The target is a salivary secreted peptide from Ditrysia, possibly a single domain of it. Its site consists of strands bearing hydrophobic side chains and a lysine, bordered by loops with several charged residues.

Target sequence: MRAFTVLLIACLLSACSAQSHDLSLGQLTYRDIVLYKINEYKYGFPFIVRTSEIEYPEPGQQNFAYISAIYVKDHYTDGNGGYPIVKSGGVGQKFVKLKLKSQRGHGFNFTVTIYGKY

Starting nanobody (VHH): QVQLVESGGALVQPGGSLRLSCAASGFTVDDAAMRWYRQAPGKEREWVAGIFLEIGKTSYEDSVKGRFTISRDDARNTVYLQMNSLKPEDTAVYYCAAFVYNRSRTGGVRPYWGQGTQVTVSS

Folding the sequences together gives this model.
């Protein structure tokens, strides 16, 4: 097997395996600020689907700002990361409920950032 | 304690370049909306550029697009404004501002300001 052929195949496999499940909703403006930011992590466990629910504003808190954008960064880059799901609210609302759901046998590692202005 | 310190302002010829720095302390710039403003004599402060470092999203006022670039130093808690093709109308005091997220507070975010750095574009 020639070195050139091996390098080509390795490059193709790396490009195919570089995958994240980010979520980007809405449109940022220059006047927006970070309303909320949280890191949410769960380790993987065999045969188990892991979940977390993120509520903004958090229970017992109030928010008077409309949400302009929601960004969820998936820190996995190998395709094994979970999936963020908007359950209710979101862009244009004063609240959002997100569900973070792992693939079976895997965890997840997300950063959730919510933008808007008062 | 949150502090912002601007530096790099100078006298420069039209068509010249300058790089402004905004060194932040007391917070991580990734947790803030970071912005550059400027104020010319007798004028209101105006927005110039901004960056959301978490997502790498930049934005620019129309008169500086293509000439100014906002960026960060990966190893430092510092934001930069690279200013190229400077014009006399770019003469102003340049301010760095931070709208810092604080999870223990809800609502009522006031920006933090630096003291400014003077940029003069003149023959």

Each chain is numbered sequentially, without an antibody numbering scheme. The site took in the target's loop from L28 to D32, its strand from I33 to I38, further strand residues Y71, T111, T113, Y115 and Y118, and loop residues E58 and Q61. Each step mutated the incumbent, the best nanobody up to that point. All structures, and all verdicts on whether a mutation helped, hurt or left binding alone, came from computation rather than experiment.

## Step 1: S59I

S59, in the binder's CDR2, only grazed target Y30. With isoleucine there, predicted affinity rose sharply, and the variant became the incumbent. I59 lay against target L28, T29 and Y30, so the larger, nonpolar side chain probably buried loop surface that serine had left uncovered.

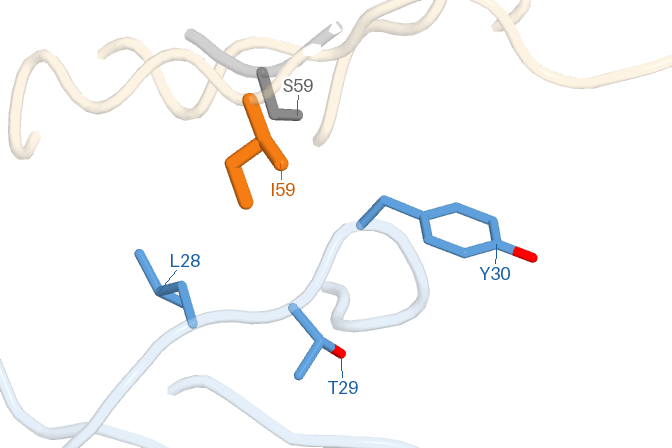
S59I beside target L28, T29 and Y30, with the old side chain gray, the new one orange and target residues blue. Throughout, dashed lines are the polar contacts of just the one model drawn; the description keeps to bonds found in a majority of the models.

## Step 2: E54D

In CDR2, E54 formed a salt bridge with target K37 and rested on target Y71. The aspartate variant was predicted to bind far worse and was dropped. D54 gave up both contacts and hydrogen-bonded to target Y115. The charge was unchanged, which suggests that a side chain shorter by a methylene could not reach the lysine well enough.

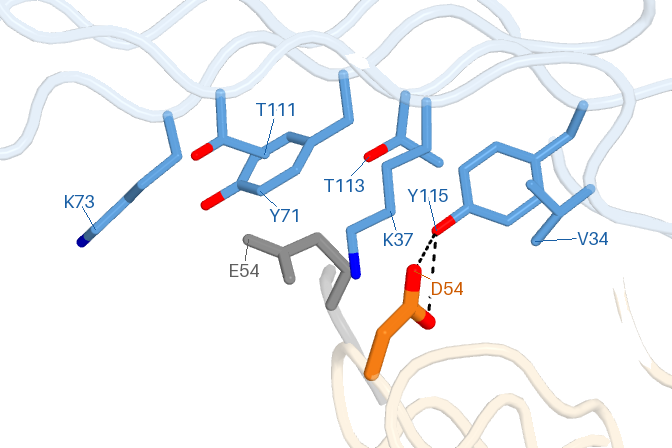
E54D among target residues including K37, Y71, T113 and Y115.

## Step 3: A32G and I59A

A32 in CDR1 brushed target V34, while the binder's I59 covered target L28, T29 and Y30. Trimming both put the design far behind in the prediction, and neither change was kept. The complex could not be modelled reliably. Loss of the isoleucine's packing would fit step 1, although glycine may also have loosened CDR1.

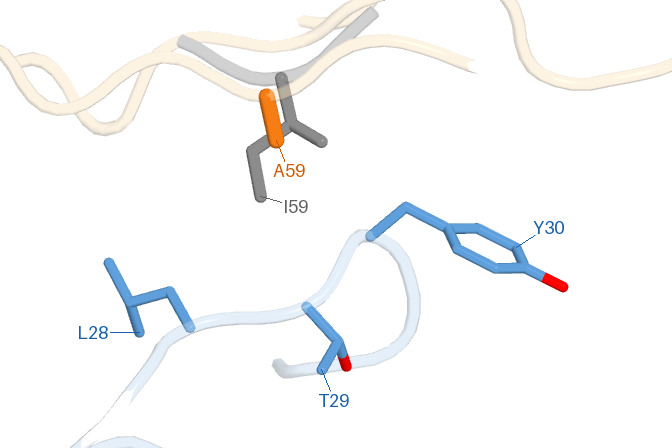
I59A next to target L28, T29 and Y30.

## Step 4: Y101M and G107A

Both mutations fell in CDR3, where Y101 lay along the target strand from V34 to K37 and the backbone of G107 hydrogen-bonded to target Y118. The pair badly underperformed in silico, leaving the incumbent in place. No trustworthy binding geometry emerged. Methionine plausibly could not replace a broad ring lying on the strand, but its effect was not separated from the alanine's.

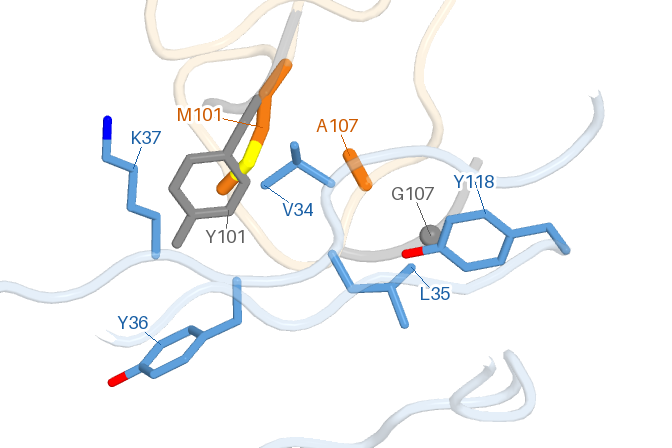
Y101M and G107A with target V34, L35, Y36, K37 and Y118.

## Step 5: R35W

R35 in CDR1 hydrogen-bonded to the backbone of target Y30, R31 and D32, and also leaned on that R31. The modelled interaction got much weaker with tryptophan, which was discarded. The nanobody's placement became uncertain. Arginine can donate hydrogen bonds to several carbonyls at once, an arrangement that a rigid indole is unlikely to reproduce.

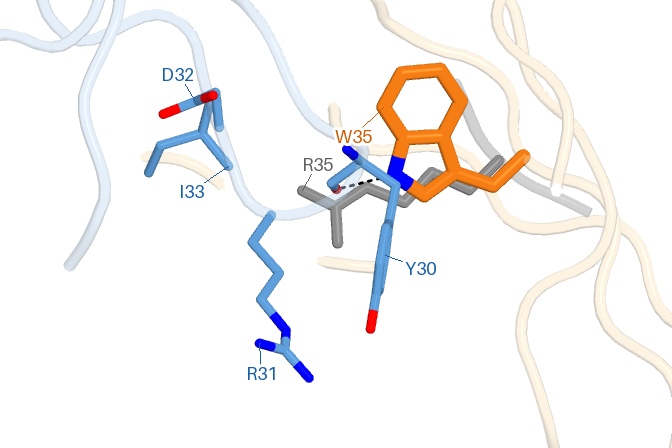
R35W at target Y30, R31, D32 and I33.

## Step 6: A33V and T106P

The binder's A33, in CDR1, sat against the target's I33, and T106 in CDR3 just reached target Q61. This pair came out ahead in the prediction, and both mutations were carried forward.

V33 still met target I33, and P106 lightly touched target Q61 and Y118. Elsewhere, binder I55 gained contact with target Y115 while binder E54 left target Y71. Valine may have filled the interface more snugly, or proline may have stiffened CDR3; the credit could not be divided.

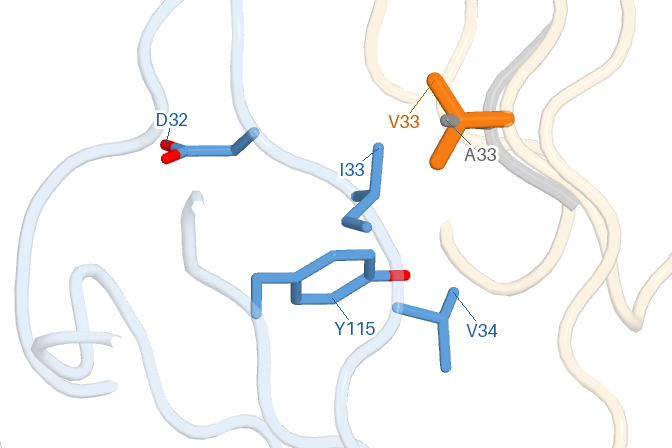
A33V with target D32, I33, V34 and Y115.

## Step 7: D31I and P106E

D31 in CDR1 made a salt bridge to target K37, and the binder's P106 skimmed target Q61 and Y118. Predicted affinity stayed about level after both were replaced, so the incumbent remained.

Neither new residue held a lasting contact. Binder A32 and V109 settled against target V34 and Y118 respectively, while binder V33 came off target I33 and binder G107 lost its hydrogen bond. Apparently this salt bridge was dispensable, or the new packing made up for it.

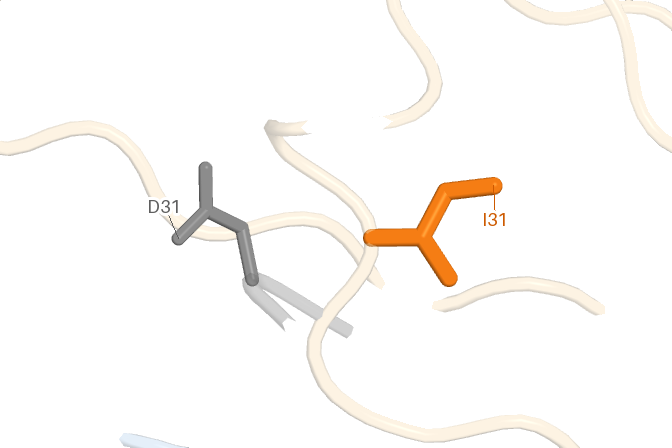
D31I, with the old binder laid onto the new pose and no target residue close enough to be drawn.

## Step 8: I55L

I55 in CDR2 nestled against target Y71 and Y115. Leucine made essentially no difference to the prediction and was not adopted. It touched the same tyrosines, and binder E54 picked up a hydrogen bond to target T113. This aromatic patch seemed to accept either branching pattern in an aliphatic side chain of that size.

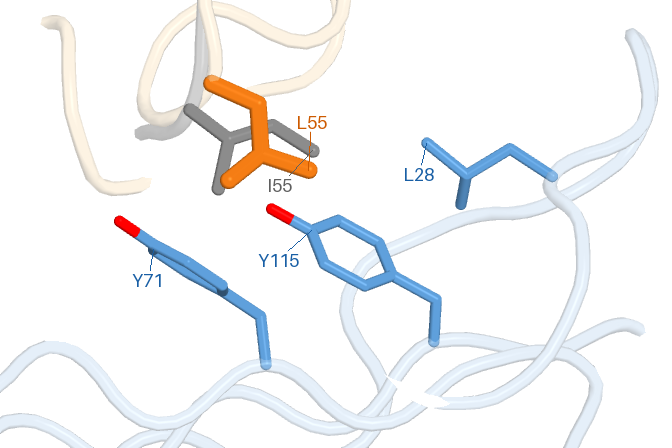
I55L beside target L28, Y71 and Y115.

## Step 9: F52L

The ring of F52, also in CDR2, contacted target L28, D32 and Y115. Predicted affinity fell steeply with leucine, and the phenylalanine stayed. There was no dependable structure to inspect. Since leucine is hydrophobic too, the ring's size and flat shape were probably what let it span the target's loop and strand.

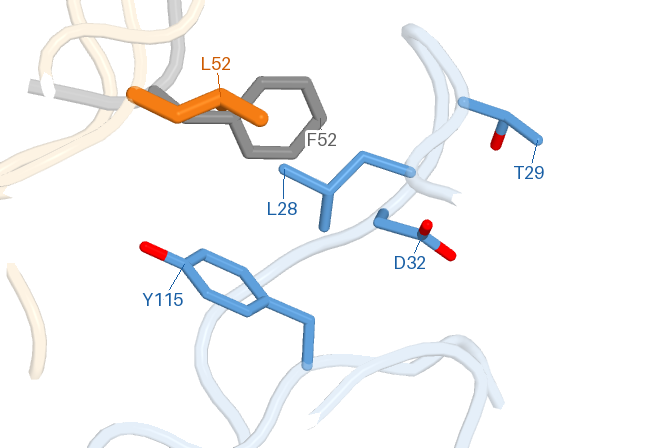
F52L with target L28, T29, D32 and Y115.

## Step 10: V29F and G107Y

V29 in CDR1 had no persistent contact with the target, whereas G107 in CDR3 made its backbone hydrogen bond to target Y118. The double mutant outperformed the incumbent in silico and replaced it.

The contacts did not explain why. F29 stayed clear of the target, Y107 traded the hydrogen bond for a glancing touch on target Y118, and binder I59 slipped off target L28 and T29. An effect on the nanobody's own loop conformations is possible, from either mutation.

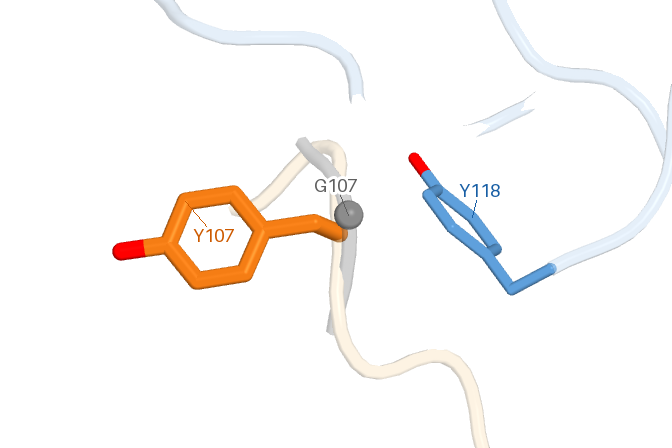
G107Y near target Y118.

## Step 11: E54N

The binder's E54 now rested on target T113 and still paired with target K37. Asparagine was predicted to bind worse and was set aside. N54 packed against and hydrogen-bonded to both of those residues, but a neutral amide cannot form a salt bridge. Taken with step 2, this suggested that the position needed both the charge and the length of glutamate.

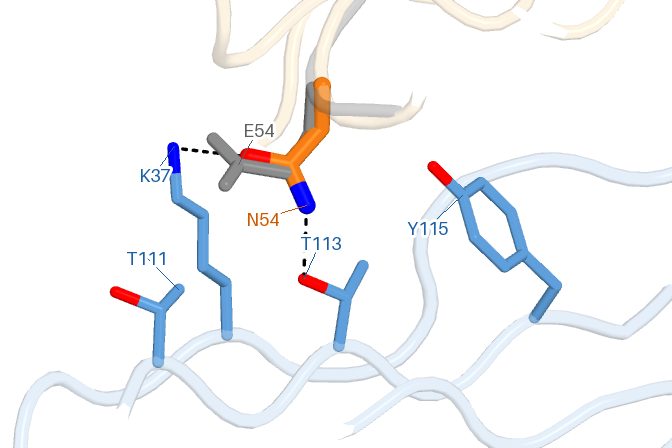
E54N with target K37, T111, T113 and Y115.

## Step 12: D31Y and R35F

Aromatic rings replaced two charged CDR1 residues: D31, the partner of target K37, and R35, which held the target backbone from Y30 to D32. The variant came out far behind in the prediction and went no further. Its binding mode was unresolved. Step 5 makes the loss of arginine the likelier cause, as a phenyl ring offers the carbonyls no comparable donor, though D31Y may have contributed.

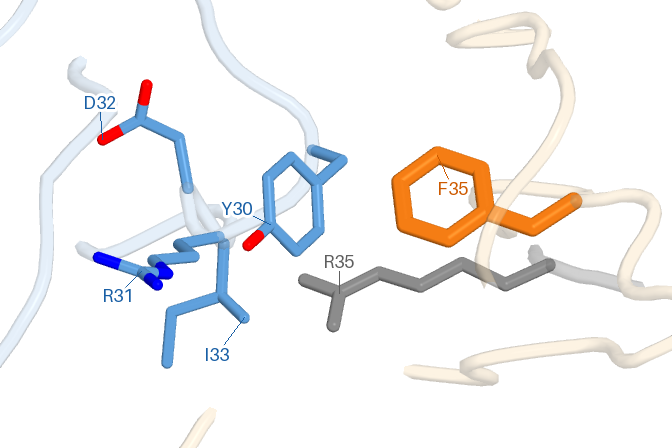
R35F beside target Y30, R31, D32 and I33.

## Step 13: R103E and V109F

In CDR3, R103 formed a salt bridge with target E58, and V109 lay on target I33. Mutating both weakened the modelled interaction, and the incumbent stood.

E103 found no stable partner, and F109 contacted target Y118 instead of I33. Binder I59 regained target L28 and T29, while binder E54 left target T113. Placing an acid near target E58 was probably unfavorable, but the shifted hydrophobic contact could also have mattered.

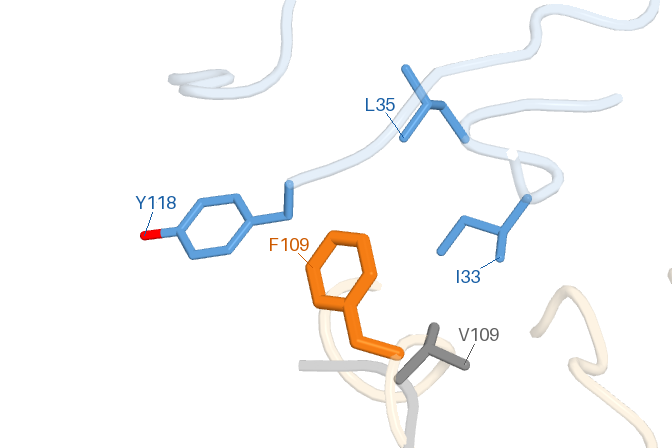
V109F with target I33, L35 and Y118.

## Step 14: D31F and R103E

The binder's D31 and R103 were salt-bridged to target K37 and E58 respectively. This combination was predicted to bind much worse and was rejected.

F31 lay against target K37, and E103 again held on to nothing. Binder V33 and I55 lost their packing on target I33 and Y115 respectively, binder I55 and I59 reached target L28, and binder E54 switched from packing on target T113 to hydrogen-bonding with it. Removing both ion pairs may have unsettled the wider interface, although neither mutation was tested alone.

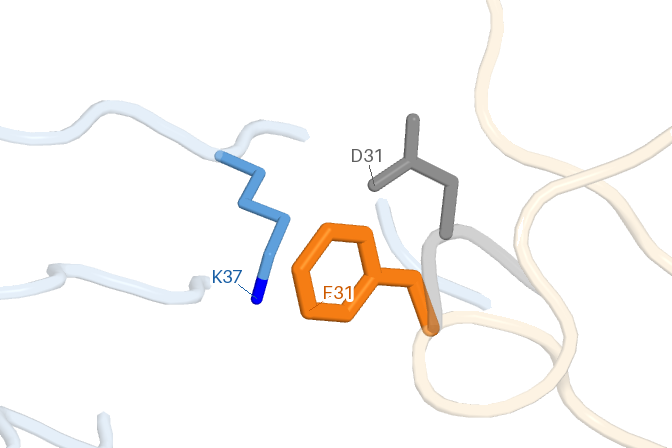
D31F next to target K37.

## Step 15: P106A

P106 in CDR3 made only marginal contact with target L35, Q61 and Y118. Alanine performed about equally in silico, and proline was retained. A106 had no consistent contact with the target. The proline ring therefore seemed to add little in this background, which hints that A33V mattered more in step 6.

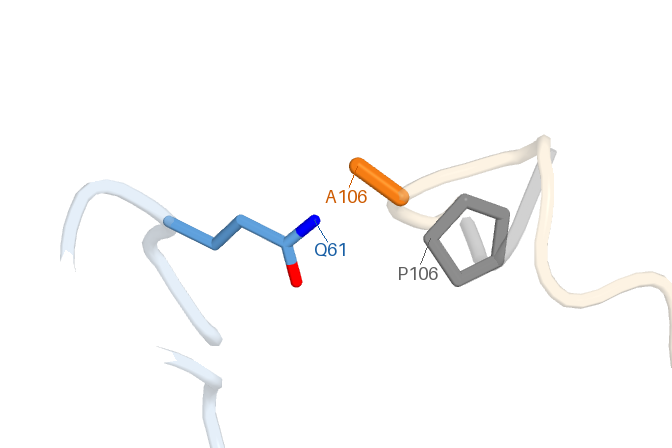
P106A near target Q61.

## Step 16: R103W and P106L

Here CDR3 exchanged R103, the partner of target E58, and the peripheral P106 for bulky hydrophobic residues. Predicted affinity fell, so neither was taken forward. W103 and L106 both failed to engage the target steadily, and binder I59 and E54 shifted as in step 13. Given the tolerance of position 106 for alanine, the lost salt bridge was the more plausible cause.

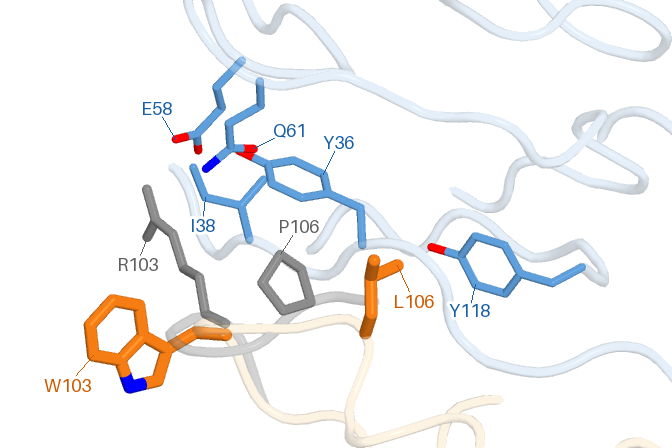
R103W and P106L with target Y36, I38, E58, Q61 and Y118.

## Step 17: D31N and K57R

D31 in CDR1 paired with target K37, and K57 in CDR2 lay across target L28. The modelled interaction was about as strong after these mutations as before, and the incumbent was unchanged. N31 hydrogen-bonded to target K37, while R57 kept the contact with target L28 and added a hydrogen bond to target Y71. Both changes may have been neutral, or a small loss and gain may have cancelled.

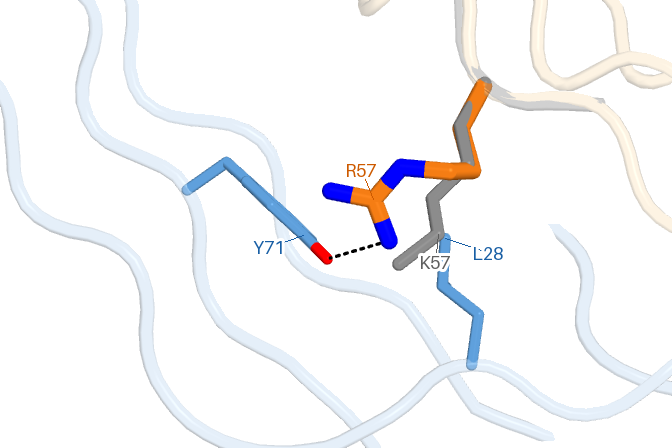
K57R beside target L28 and Y71.

## Step 18: V33Y

The binder's V33, in CDR1, was tucked against target I33 and Y115. Tyrosine underperformed by a wide margin in silico and was not kept.

Y33 instead contacted target Y30 and D32, hydrogen-bonding to the backbone of the former. Binder R35 lost its hydrogen bonds to target R31 and D32, along with its packing on that R31. New contacts from binder I59 to target L28 and T29, and from binder Y101 to the backbone of target K37, did not make up for it. The ring was probably too large for valine's place and intruded on the loop held by the arginine.

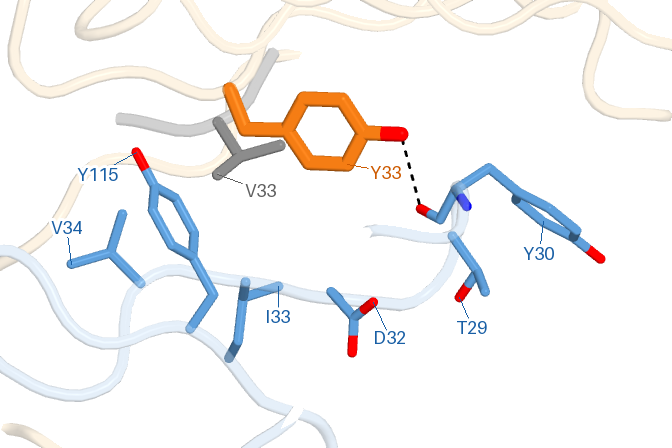
V33Y among target residues including Y30, D32, I33 and Y115.

## The best design and the target's preferences

The best of the series was the incumbent from step 10, carrying V29F, A33V, S59I, T106P and G107Y. It was predicted to bind far better than the starting nanobody, and its interface was modelled with confidence.

Final sequence: QVQLVESGGALVQPGGSLRLSCAASGFTFDDAVMRWYRQAPGKEREWVAGIFLEIGKTIYEDSVKGRFTISRDDARNTVYLQMNSLKPEDTAVYYCAAFVYNRSRPYGVRPYWGQGTQVTVSS

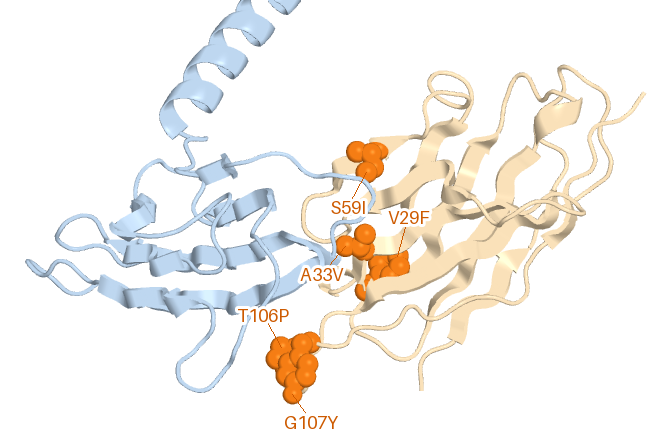
The whole final complex, with the target pale blue, the binder pale orange and the side chains that differ from the start as orange spheres.

At the target's loop from L28 to D32, the predictions favored arginine at binder position 35 to hydrogen-bond to the backbone, phenylalanine at 52 to bridge to target Y115, and a substantial hydrophobic residue such as isoleucine at 59. On the strands, they favored a compact nonpolar residue at binder position 33, glutamate at 54 to reach target K37, and either isoleucine or leucine at 55.

They also supported keeping the binder's Y101 along the strand, its R103 opposite target E58 and perhaps its V109 on target I33, though that evidence came only from paired mutations. Binder W47 and F99 contacted target Y30 and I33 respectively but were never varied. Binder F29 and Y107 were favored together, for unclear reasons, and positions 31, 57 and 106 tolerated some substitutions.

The changes to avoid in the binder, on these predictions, were aromatic residues at 35, tyrosine at 33, leucine at 52, a shorter or neutral side chain at 54, a small one at 59, and probably any loss of positive charge at 103.